Nanobody design against Type II secretion system protein N

The target is Type II secretion system protein N from Rhodanobacter sp. 115, possibly a single domain of it: MGARVQGIWPMQLDADAQWQNVSVDENGRRVTLGNFHLHAQGNGGVIQLELGDDGTGPLQAAGHASLSPLSWRYTLVLKPRTNDPALRQWLAGFGKLAPDGSLQLHGSGGLARLTSRMEQ

The starting nanobody, numbered sequentially like the target, is: QVQLQESGGGLVQAGGSLRLSCAASERIFSRYNMGWFRQGPGKEREFAAAIKRRFGFTYYADSVKGRFTISRDNDKNTVYLQMNSLKPDDTAVYYCAARDFLSPGLFDDEDDYDYWGQGTQVTVSS

In silico complex, binder last:
């Protein structure tokens, strides 16, 4: 893992994180999600994030984000590999599931609004 | 100039094994996640397997899980699909494909794959 920072923003970054045996509590029941990894790579003031599952657990995940001092955007796709109703119920709490059971989330924003707030 | 080159297809008896190879340019291999798709006679093209560039995680369609193994050889810039316990239903043109590691979506979405090989025919006789 390495980072080089200019001001409050890293100009170079290469970091990895992993989570194993992730679970959540859904109405008193433990719902297993599986294993996940994150790779963060920053070059020239743009940080790219990649989130994914390792192919073995009950939840498929593919996420990407782009962060810069001026803007951010992300996409995330989640899809069960199993027919576990508790997992589907947990996912449905974040948005409308597609007919194939997947959940797609996305967002973007300009940091000009955040910069204006910070100047105040 | 050649981005992806498949080889190893052919005729094999049911129950047999075959290994497909996909040689990629260094540029593709170093940046892209790799996968295999197949299209049987009269069928839509479907996902078979994928392997991540980073960490080497593998992903399989249910129809091939346990029988097919995807792997990569970084020294040869080559991805392999080892196919065991072949069935007549595995008869198809097999395509190697590559997707940018930043592409959104799950690995079974063929719309996210930027580069495709020409395909290699696998025929499994009963």
């Amino acid at each position: 893992m390495g980072a080089r920072v200019q001001g409050i923003w890293p100009m170079q970054l290469d970091a990895d994180a992993q989570w194993q045996n992730v679970s959540v509590d859904e109405n008193g029941r433990r719902v297993t999600l599986g294993n996940f990894h994150l790779h963060a790579q920053g070059n020239g003031g743009v940080i790219q994030l990649e989130l994914g599952d390792d192919g073995t657990g009950p939840l498929q995940a593919a996420g990407h984000a782009s962060l810069s001092p001026l803007s951010w955007r992300y996409t995330l796709v989640l899809k069960p590999r199993t027919n576990d109703p508790a997992l589907r119920q947990w996912l449905a709490g974040f948005g409308k599931l597609a007919p194939d059971g997947s959940l797609q989330l996305h967002g973007s924003g300009g940091l000009a609004r955040l910069t204006s707030r910070m100047e105040q | 100039q050649v981005q992806l080159q498949e080889s190893g297809g052919g005729l094999v008896q049911a129950g047999g094994s075959l290994r497909l190879s996909c040689a990629a340019s260094e540029r593709i291999f170093s940046r892209y996640n790799m996968g295999w798709f197949r299209q049987g006679p009269g069928k839509e093209r479907e996902f078979a397997a994928a392997i991540k560039r980073r960490f080497g995680f593998t992903y399989y369609a249910d129809s091939v899980k346990g029988r097919f193994t995807i792997s990569r050889d970084n020294d040869k810039n080559t991805v392999y699909l080892q196919m065991n316990s072949l069935k007549p239903d595995d008869t198809a043109v097999y395509y190697c494909a590559a997707r940018d590691f930043l592409s959104p979506g799950l690995f079974d979405d063929e719309d996210d794959y930027d580069y495709w090989g020409q395909g290699t025919q696998v025929t499994v006789s009963s």

All structures and binding effects described here are computed predictions, not measurements.

Round 1 tests F101Y/P104G in the binder's CDR3. F101 grazes target Q41, E50 and H64, and P104 grazes target H64 and T75. Predicted affinity is essentially unchanged, so the starting design remains the running best. Both new residues also make only light contact, which may explain the small effect.

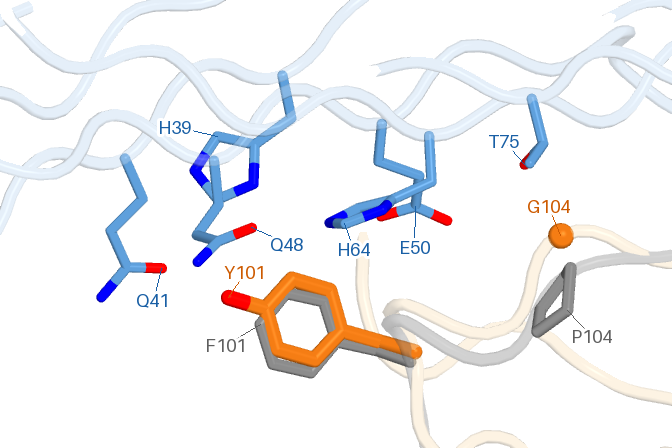
F101Y/P104G near target Q41, Q48, E50, H64 and T75, with old side chains in gray, new ones in orange and target residues in blue. The close-ups each come from a single predicted structure, whose polar contacts are dashed; the text goes by what most predictions agree on, which may be fewer bonds.

Round 2 makes F55V/F57L in CDR2, where both phenylalanines rest against target H37, with F55 also on target D16 and F57 on target D54. The variant is far less likely to bind, by the model, and is dropped. No reliable pose emerges. Smaller aliphatic side chains may cover the histidine less well than flat rings.

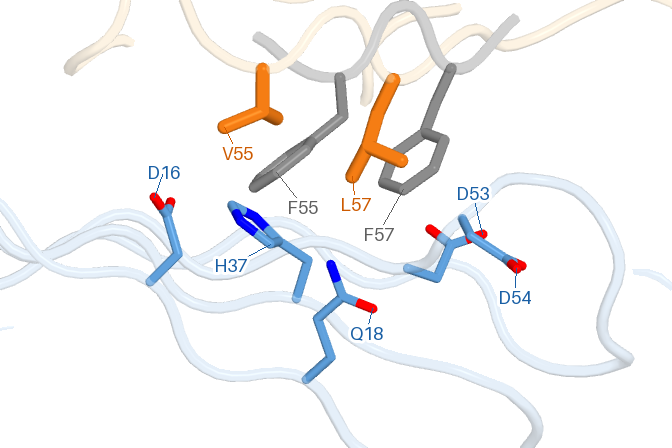
F55V/F57L near target D16, H37 and D54.

Round 3 pairs the same replacement over target H37 with the tyrosine near target E50, as F57L/F101Y. Predicted affinity is much lower, and the model cannot place the binder with confidence. Since F101Y is tolerated in round 1, loss of the F57 ring is the likelier cause.

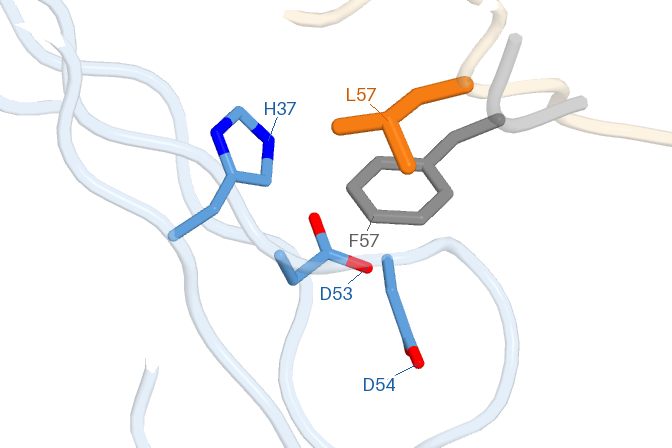
F57L near target H37, D53 and D54.

In round 4, F57V/S103G changes that ring again, together with a CDR3 serine whose backbone hydrogen-bonds to target H64. The pair is predicted to destabilize the complex severely, leaving no dependable pose. Valine offers less surface to target H37, and glycine may loosen CDR3.

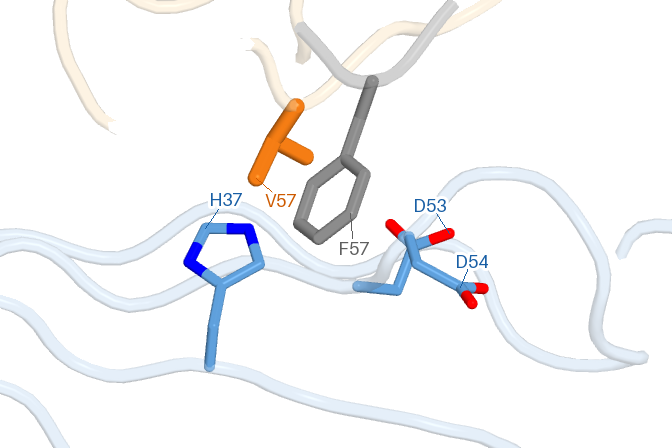
F57V near target H37, D53 and D54.

Round 5, F57R/S103L, alters the same contacts with target H37, D54 and H64. This variant is expected to be a much weaker binder, and its placement is uncertain. Arginine could in principle pair with target D54, but charge appears to be no substitute for the ring. Leucine may also contribute to the loss.

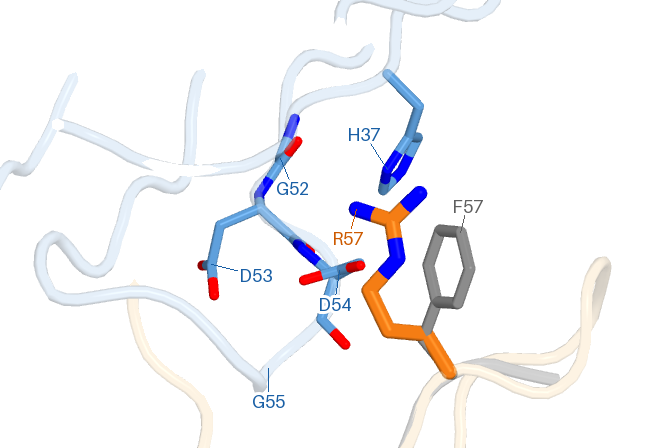
F57R, laid onto the earlier design's pose, near target H37, D53 and D54.

Round 6 returns to both phenylalanines on target H37 with F55Y/F57K. It is predicted to bind far worse, again without a credible pose. Position 55 stays aromatic, so suspicion falls on the lysine, although neither replacement is tested alone.

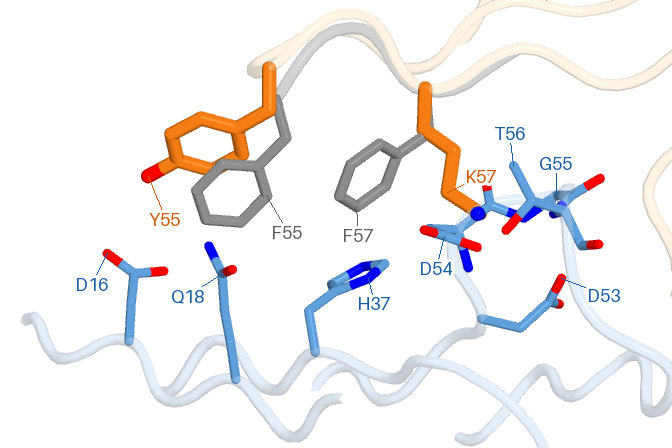
F55Y/F57K, laid onto the earlier design's pose, near target D16, H37 and D54.

Round 7 introduces T58F/S103T. Binder T58, in CDR2, skims target D54 and G55, while S103 makes the backbone bond to target H64. Predicted affinity is far lower, and no pose is well supported. Added bulk at 58 or branching at 103 could distort a loop, but the contacts do not settle the cause.

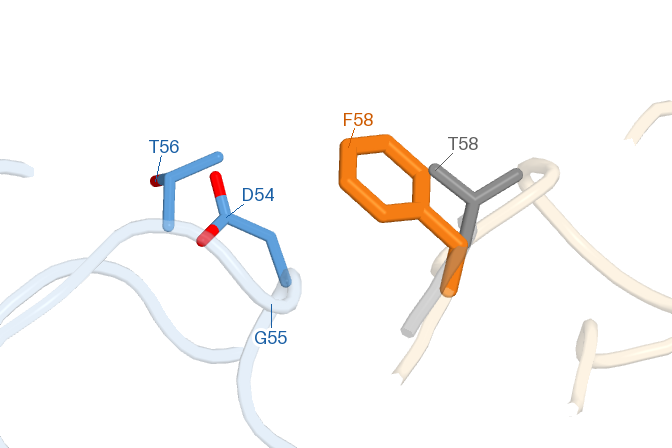
T58F near target D54, G55 and T56.

Round 8 applies F101H/L106W to CDR3. F101 lies lightly against target Q41, E50 and H64, and L106 sits on target Q60, V77 and K79. By the model, binding is much less likely, and the binder has no clear placement. Tryptophan may be too bulky for this patch, though the histidine could share responsibility.

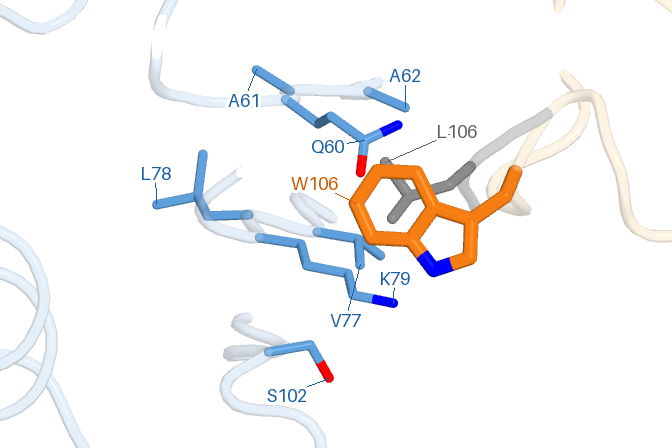
L106W near target Q60, V77 and K79.

In round 9, R54S/L106I changes that leucine along with a CDR2 arginine that forms salt bridges with target D14 and D16 and leans on target H39. The pair is predicted to destabilize the complex greatly and yields no trustworthy pose. Serine lacks arginine's charge and reach, a plausible cost beside these acids. The starting design is still the running best.

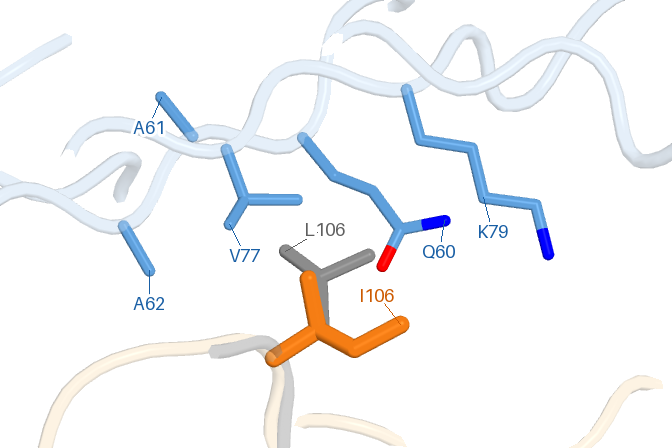
L106I, laid onto the earlier design's pose, near target Q60, V77 and K79.

Round 10 tests N33S/K52R. Binder N33, in CDR1, grazes target E50. K52, in CDR2, forms a salt bridge with that glutamate and both touches and hydrogen-bonds to target H37. The variant is predicted to bind about equally well and is not adopted. S33 makes no lasting contact, and R52 keeps the salt bridge but leaves target H37. Binder R53 now pairs with target E50, and F101 settles on target Q48 and E50, so gains and losses may cancel.

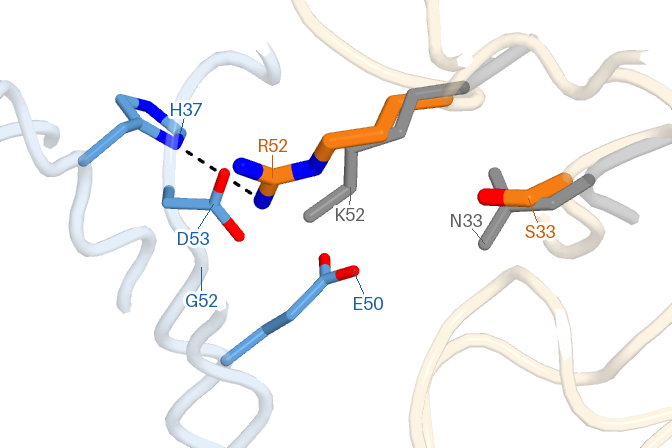
N33S/K52R near target H37, E50 and D53.

Round 11 combines K52R/F55W, replacing the lysine at target H37 and E50 and the ring on target D16 and H37. Predicted affinity is higher, and this becomes the running best. W55 spreads across target H37, L38, H39 and E50 and hydrogen-bonds to target D16. Binder R52 and R53 both pair with target E50, while F57 gains contact with target D53 and F101 with target E50. Given round 10, the tryptophan's broader ring and hydrogen-bond donor probably supply the gain, though it is not tested alone.

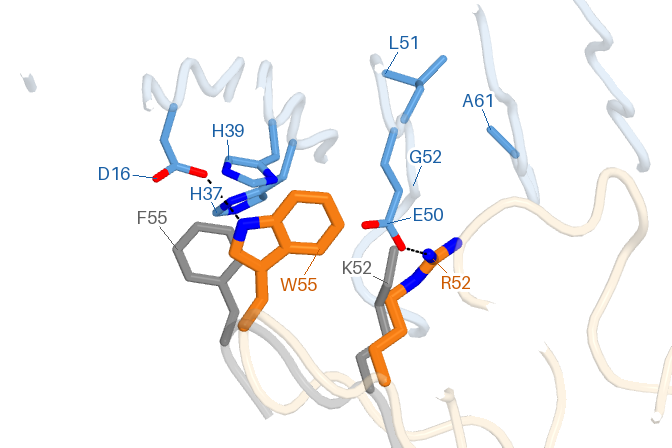
K52R/F55W near target D16, H37, H39 and E50.

Round 12 adds F57Y/L102V. At this stage F57 lies on target H37, D53 and D54, and L102, in CDR3, on target Q48 and H64. The pair is predicted to stabilize the complex and is carried forward. Y57 keeps the ring's contacts and adds hydrogen bonds to target Q18 and H37, and W55 now also bonds to that histidine. V102 retains only target H64. A ring with a hydroxyl plausibly suits this polar surface, although valine's share is unresolved.

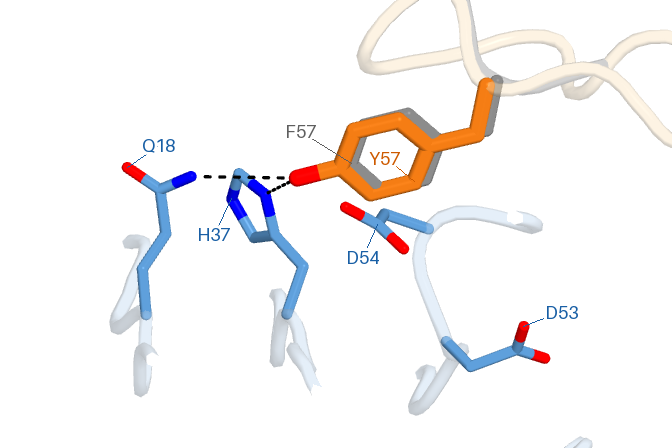
F57Y near target Q18, H37, D53 and D54.

Round 13 makes F101E/L106F, where F101 now rests on target E50 and H64, and L106 on target Q60, V77 and K79. The result is expected to be a far weaker binder than the running best. F106 extends its contacts to target L78 and S102, but E101 puts a negative charge beside target E50, and binder R53 loses its salt bridge there. Repulsion is the likely explanation.

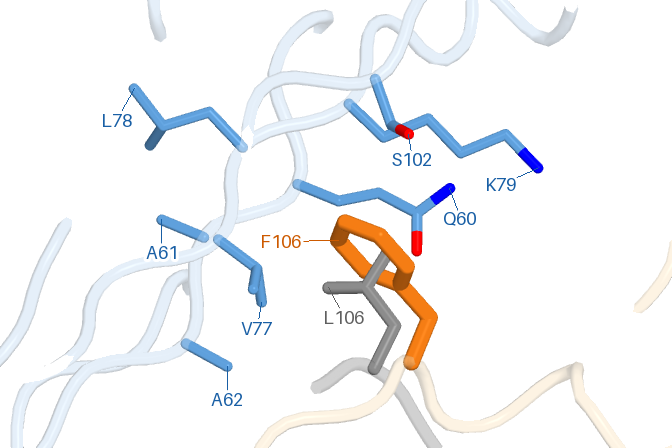
L106F near target Q60, V77, L78, K79 and S102.

Round 14 tests R54D/W55T. Binder R54 pairs with target D16 and hydrogen-bonds to target H39, while W55 covers target H37, L38, H39 and E50 and bonds to target D16 and H37. Predicted affinity is much lower, with no convincing pose. Placing an acid near target acids and removing the large ring could each be costly.

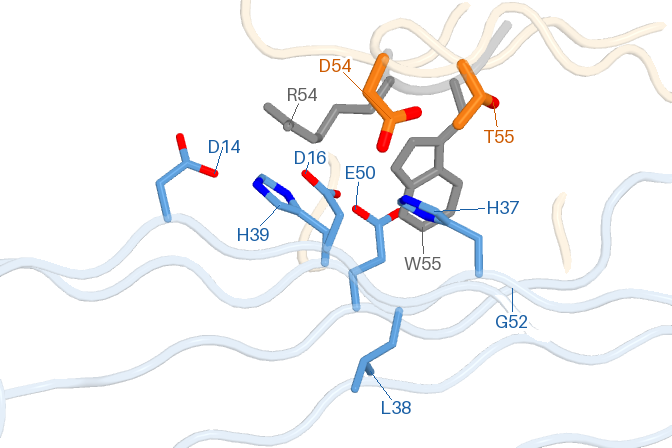
R54D/W55T near target D14, D16, H37, H39 and E50.

In round 15, R54Q/F101Q substitutes glutamine for the arginine at target D16 and H39 and for the ring on target E50 and H64. It is predicted to bind worse and is set aside. Q54 has no stable contact, and Q101 only brushes the target. Binder L106 gains target A61, but R53 loses its salt bridge to target E50, and W55 and Y57 lose their hydrogen bonds to target D16 and Q18, respectively. The lost charge and ring may have helped seat these neighbors.

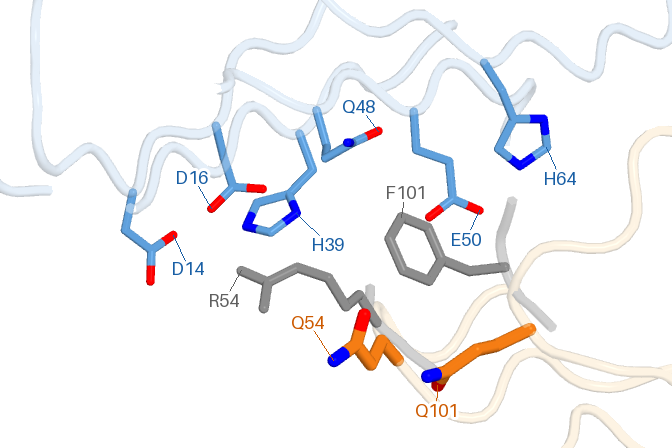
R54Q/F101Q near target D16, H39, E50 and H64.

Round 16 introduces W55L/Y59R. W55 spans target H37 through H39, and Y59, also in CDR2, lies on target D53 and G55 and hydrogen-bonds to the D53 backbone. The model finds this variant far less likely to bind. L55 reaches only target Q18 and H37, R59 approaches the positive charge of target R81, and binder Y57 loses its bond to target H37. New contacts from binder N33, R53 and R54 apparently cannot offset the reduced coverage and repulsion.

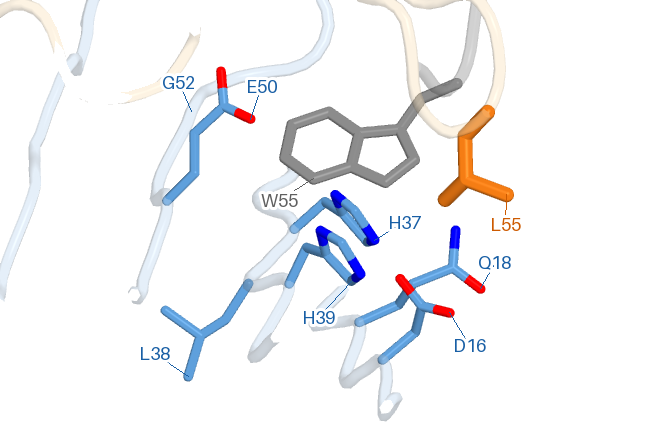
W55L near target D16, Q18, H37 and H39.

Round 17, Y59S/F101I, replaces the tyrosine on target D53 and G55 and the phenylalanine on target E50 and H64. The pair is predicted to destabilize the complex sharply, and no reliable pose remains. Serine is probably too short to stand in for tyrosine, and isoleucine lacks a flat face. The round 12 design remains the running best.

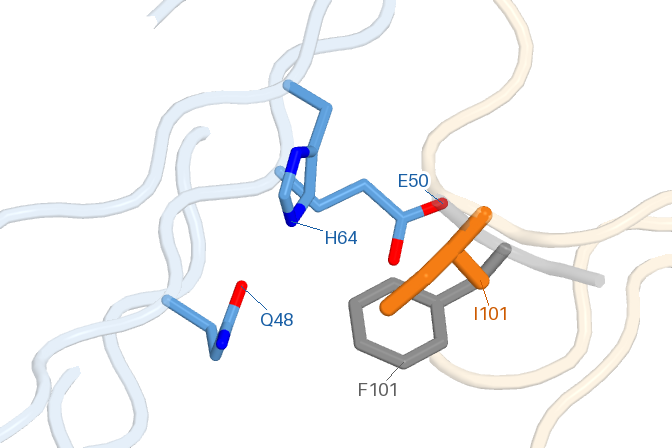
F101I near target Q48, E50 and H64.

Round 18 tests R99I/L106K in CDR3. R99 has no persistent target contact, and L106 sits on target Q60, V77 and K79. Predicted affinity is higher, and both replacements are kept. K106 still lies along target V77 and K79, and adds a salt bridge to target D100 and a hydrogen bond to target S102. Binder R54 switches from target D16 to E50, W55 reaches target L51, and P104 settles on target A62. Lysine plausibly combines a nonpolar stem with a charge that reaches the acid. I99 stays off the target, but an indirect contribution cannot be excluded.

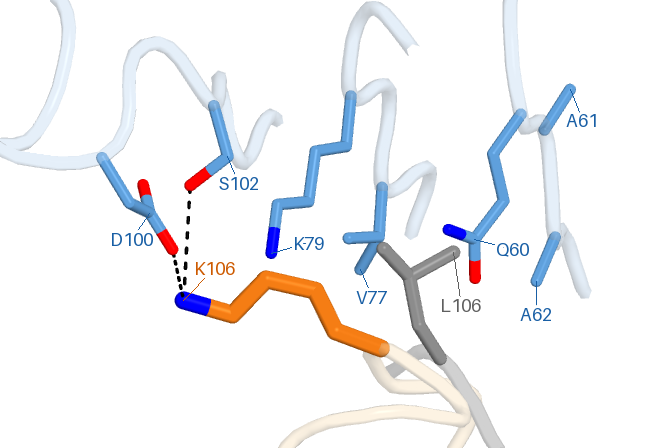
L106K near target V77, K79, D100 and S102.

The overall best design carries K52R/F55W/F57Y/R99I/L102V/L106K. It has a confidently modelled interface and is predicted to bind far better than the starting nanobody. Its sequence is: QVQLQESGGGLVQAGGSLRLSCAASERIFSRYNMGWFRQGPGKEREFAAAIRRRWGYTYYADSVKGRFTISRDNDKNTVYLQMNSLKPDDTAVYYCAAIDFVSPGKFDDEDDYDYWGQGTQVTVSS

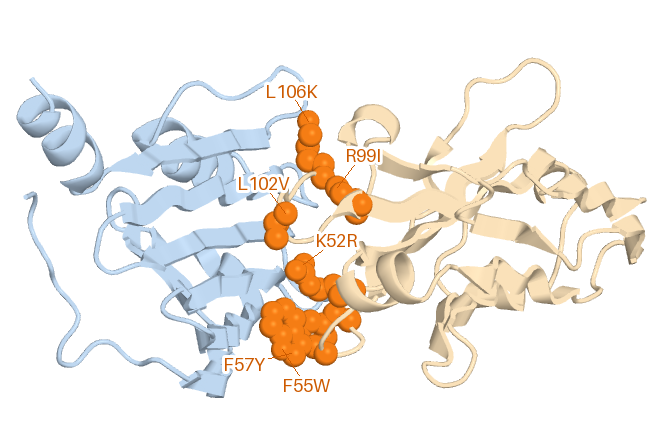
The whole final complex, with the target in pale blue, the binder in pale orange and side chains that differ from the start as orange spheres.

For this target, the predictions favor aromatic CDR2 side chains that can also hydrogen-bond: W55 across target H37 through H39 and bonded to D16, Y57 at target Q18 and H37, and Y59 at the target D53 backbone. They also favor positive charge at binder positions 52 to 54, facing target E50. In CDR3, the preferred arrangement has a ring at 101 over target E50 and H64, V102 and P104 against target H64, and lysine at 106 reaching target D100. Nearby, the binder's F107 backbone bonds to target Q60, and its D108 pairs with target K79.

The predictions argue against nonaromatic residues at binder positions 55, 57 and 59, loss of the charge at 54, acids near target E50 and positive charge near target R81. Every variant that replaces binder S103 is also predicted to bind far worse. Because all replacements are tested in pairs, these preferences for individual positions remain inferences.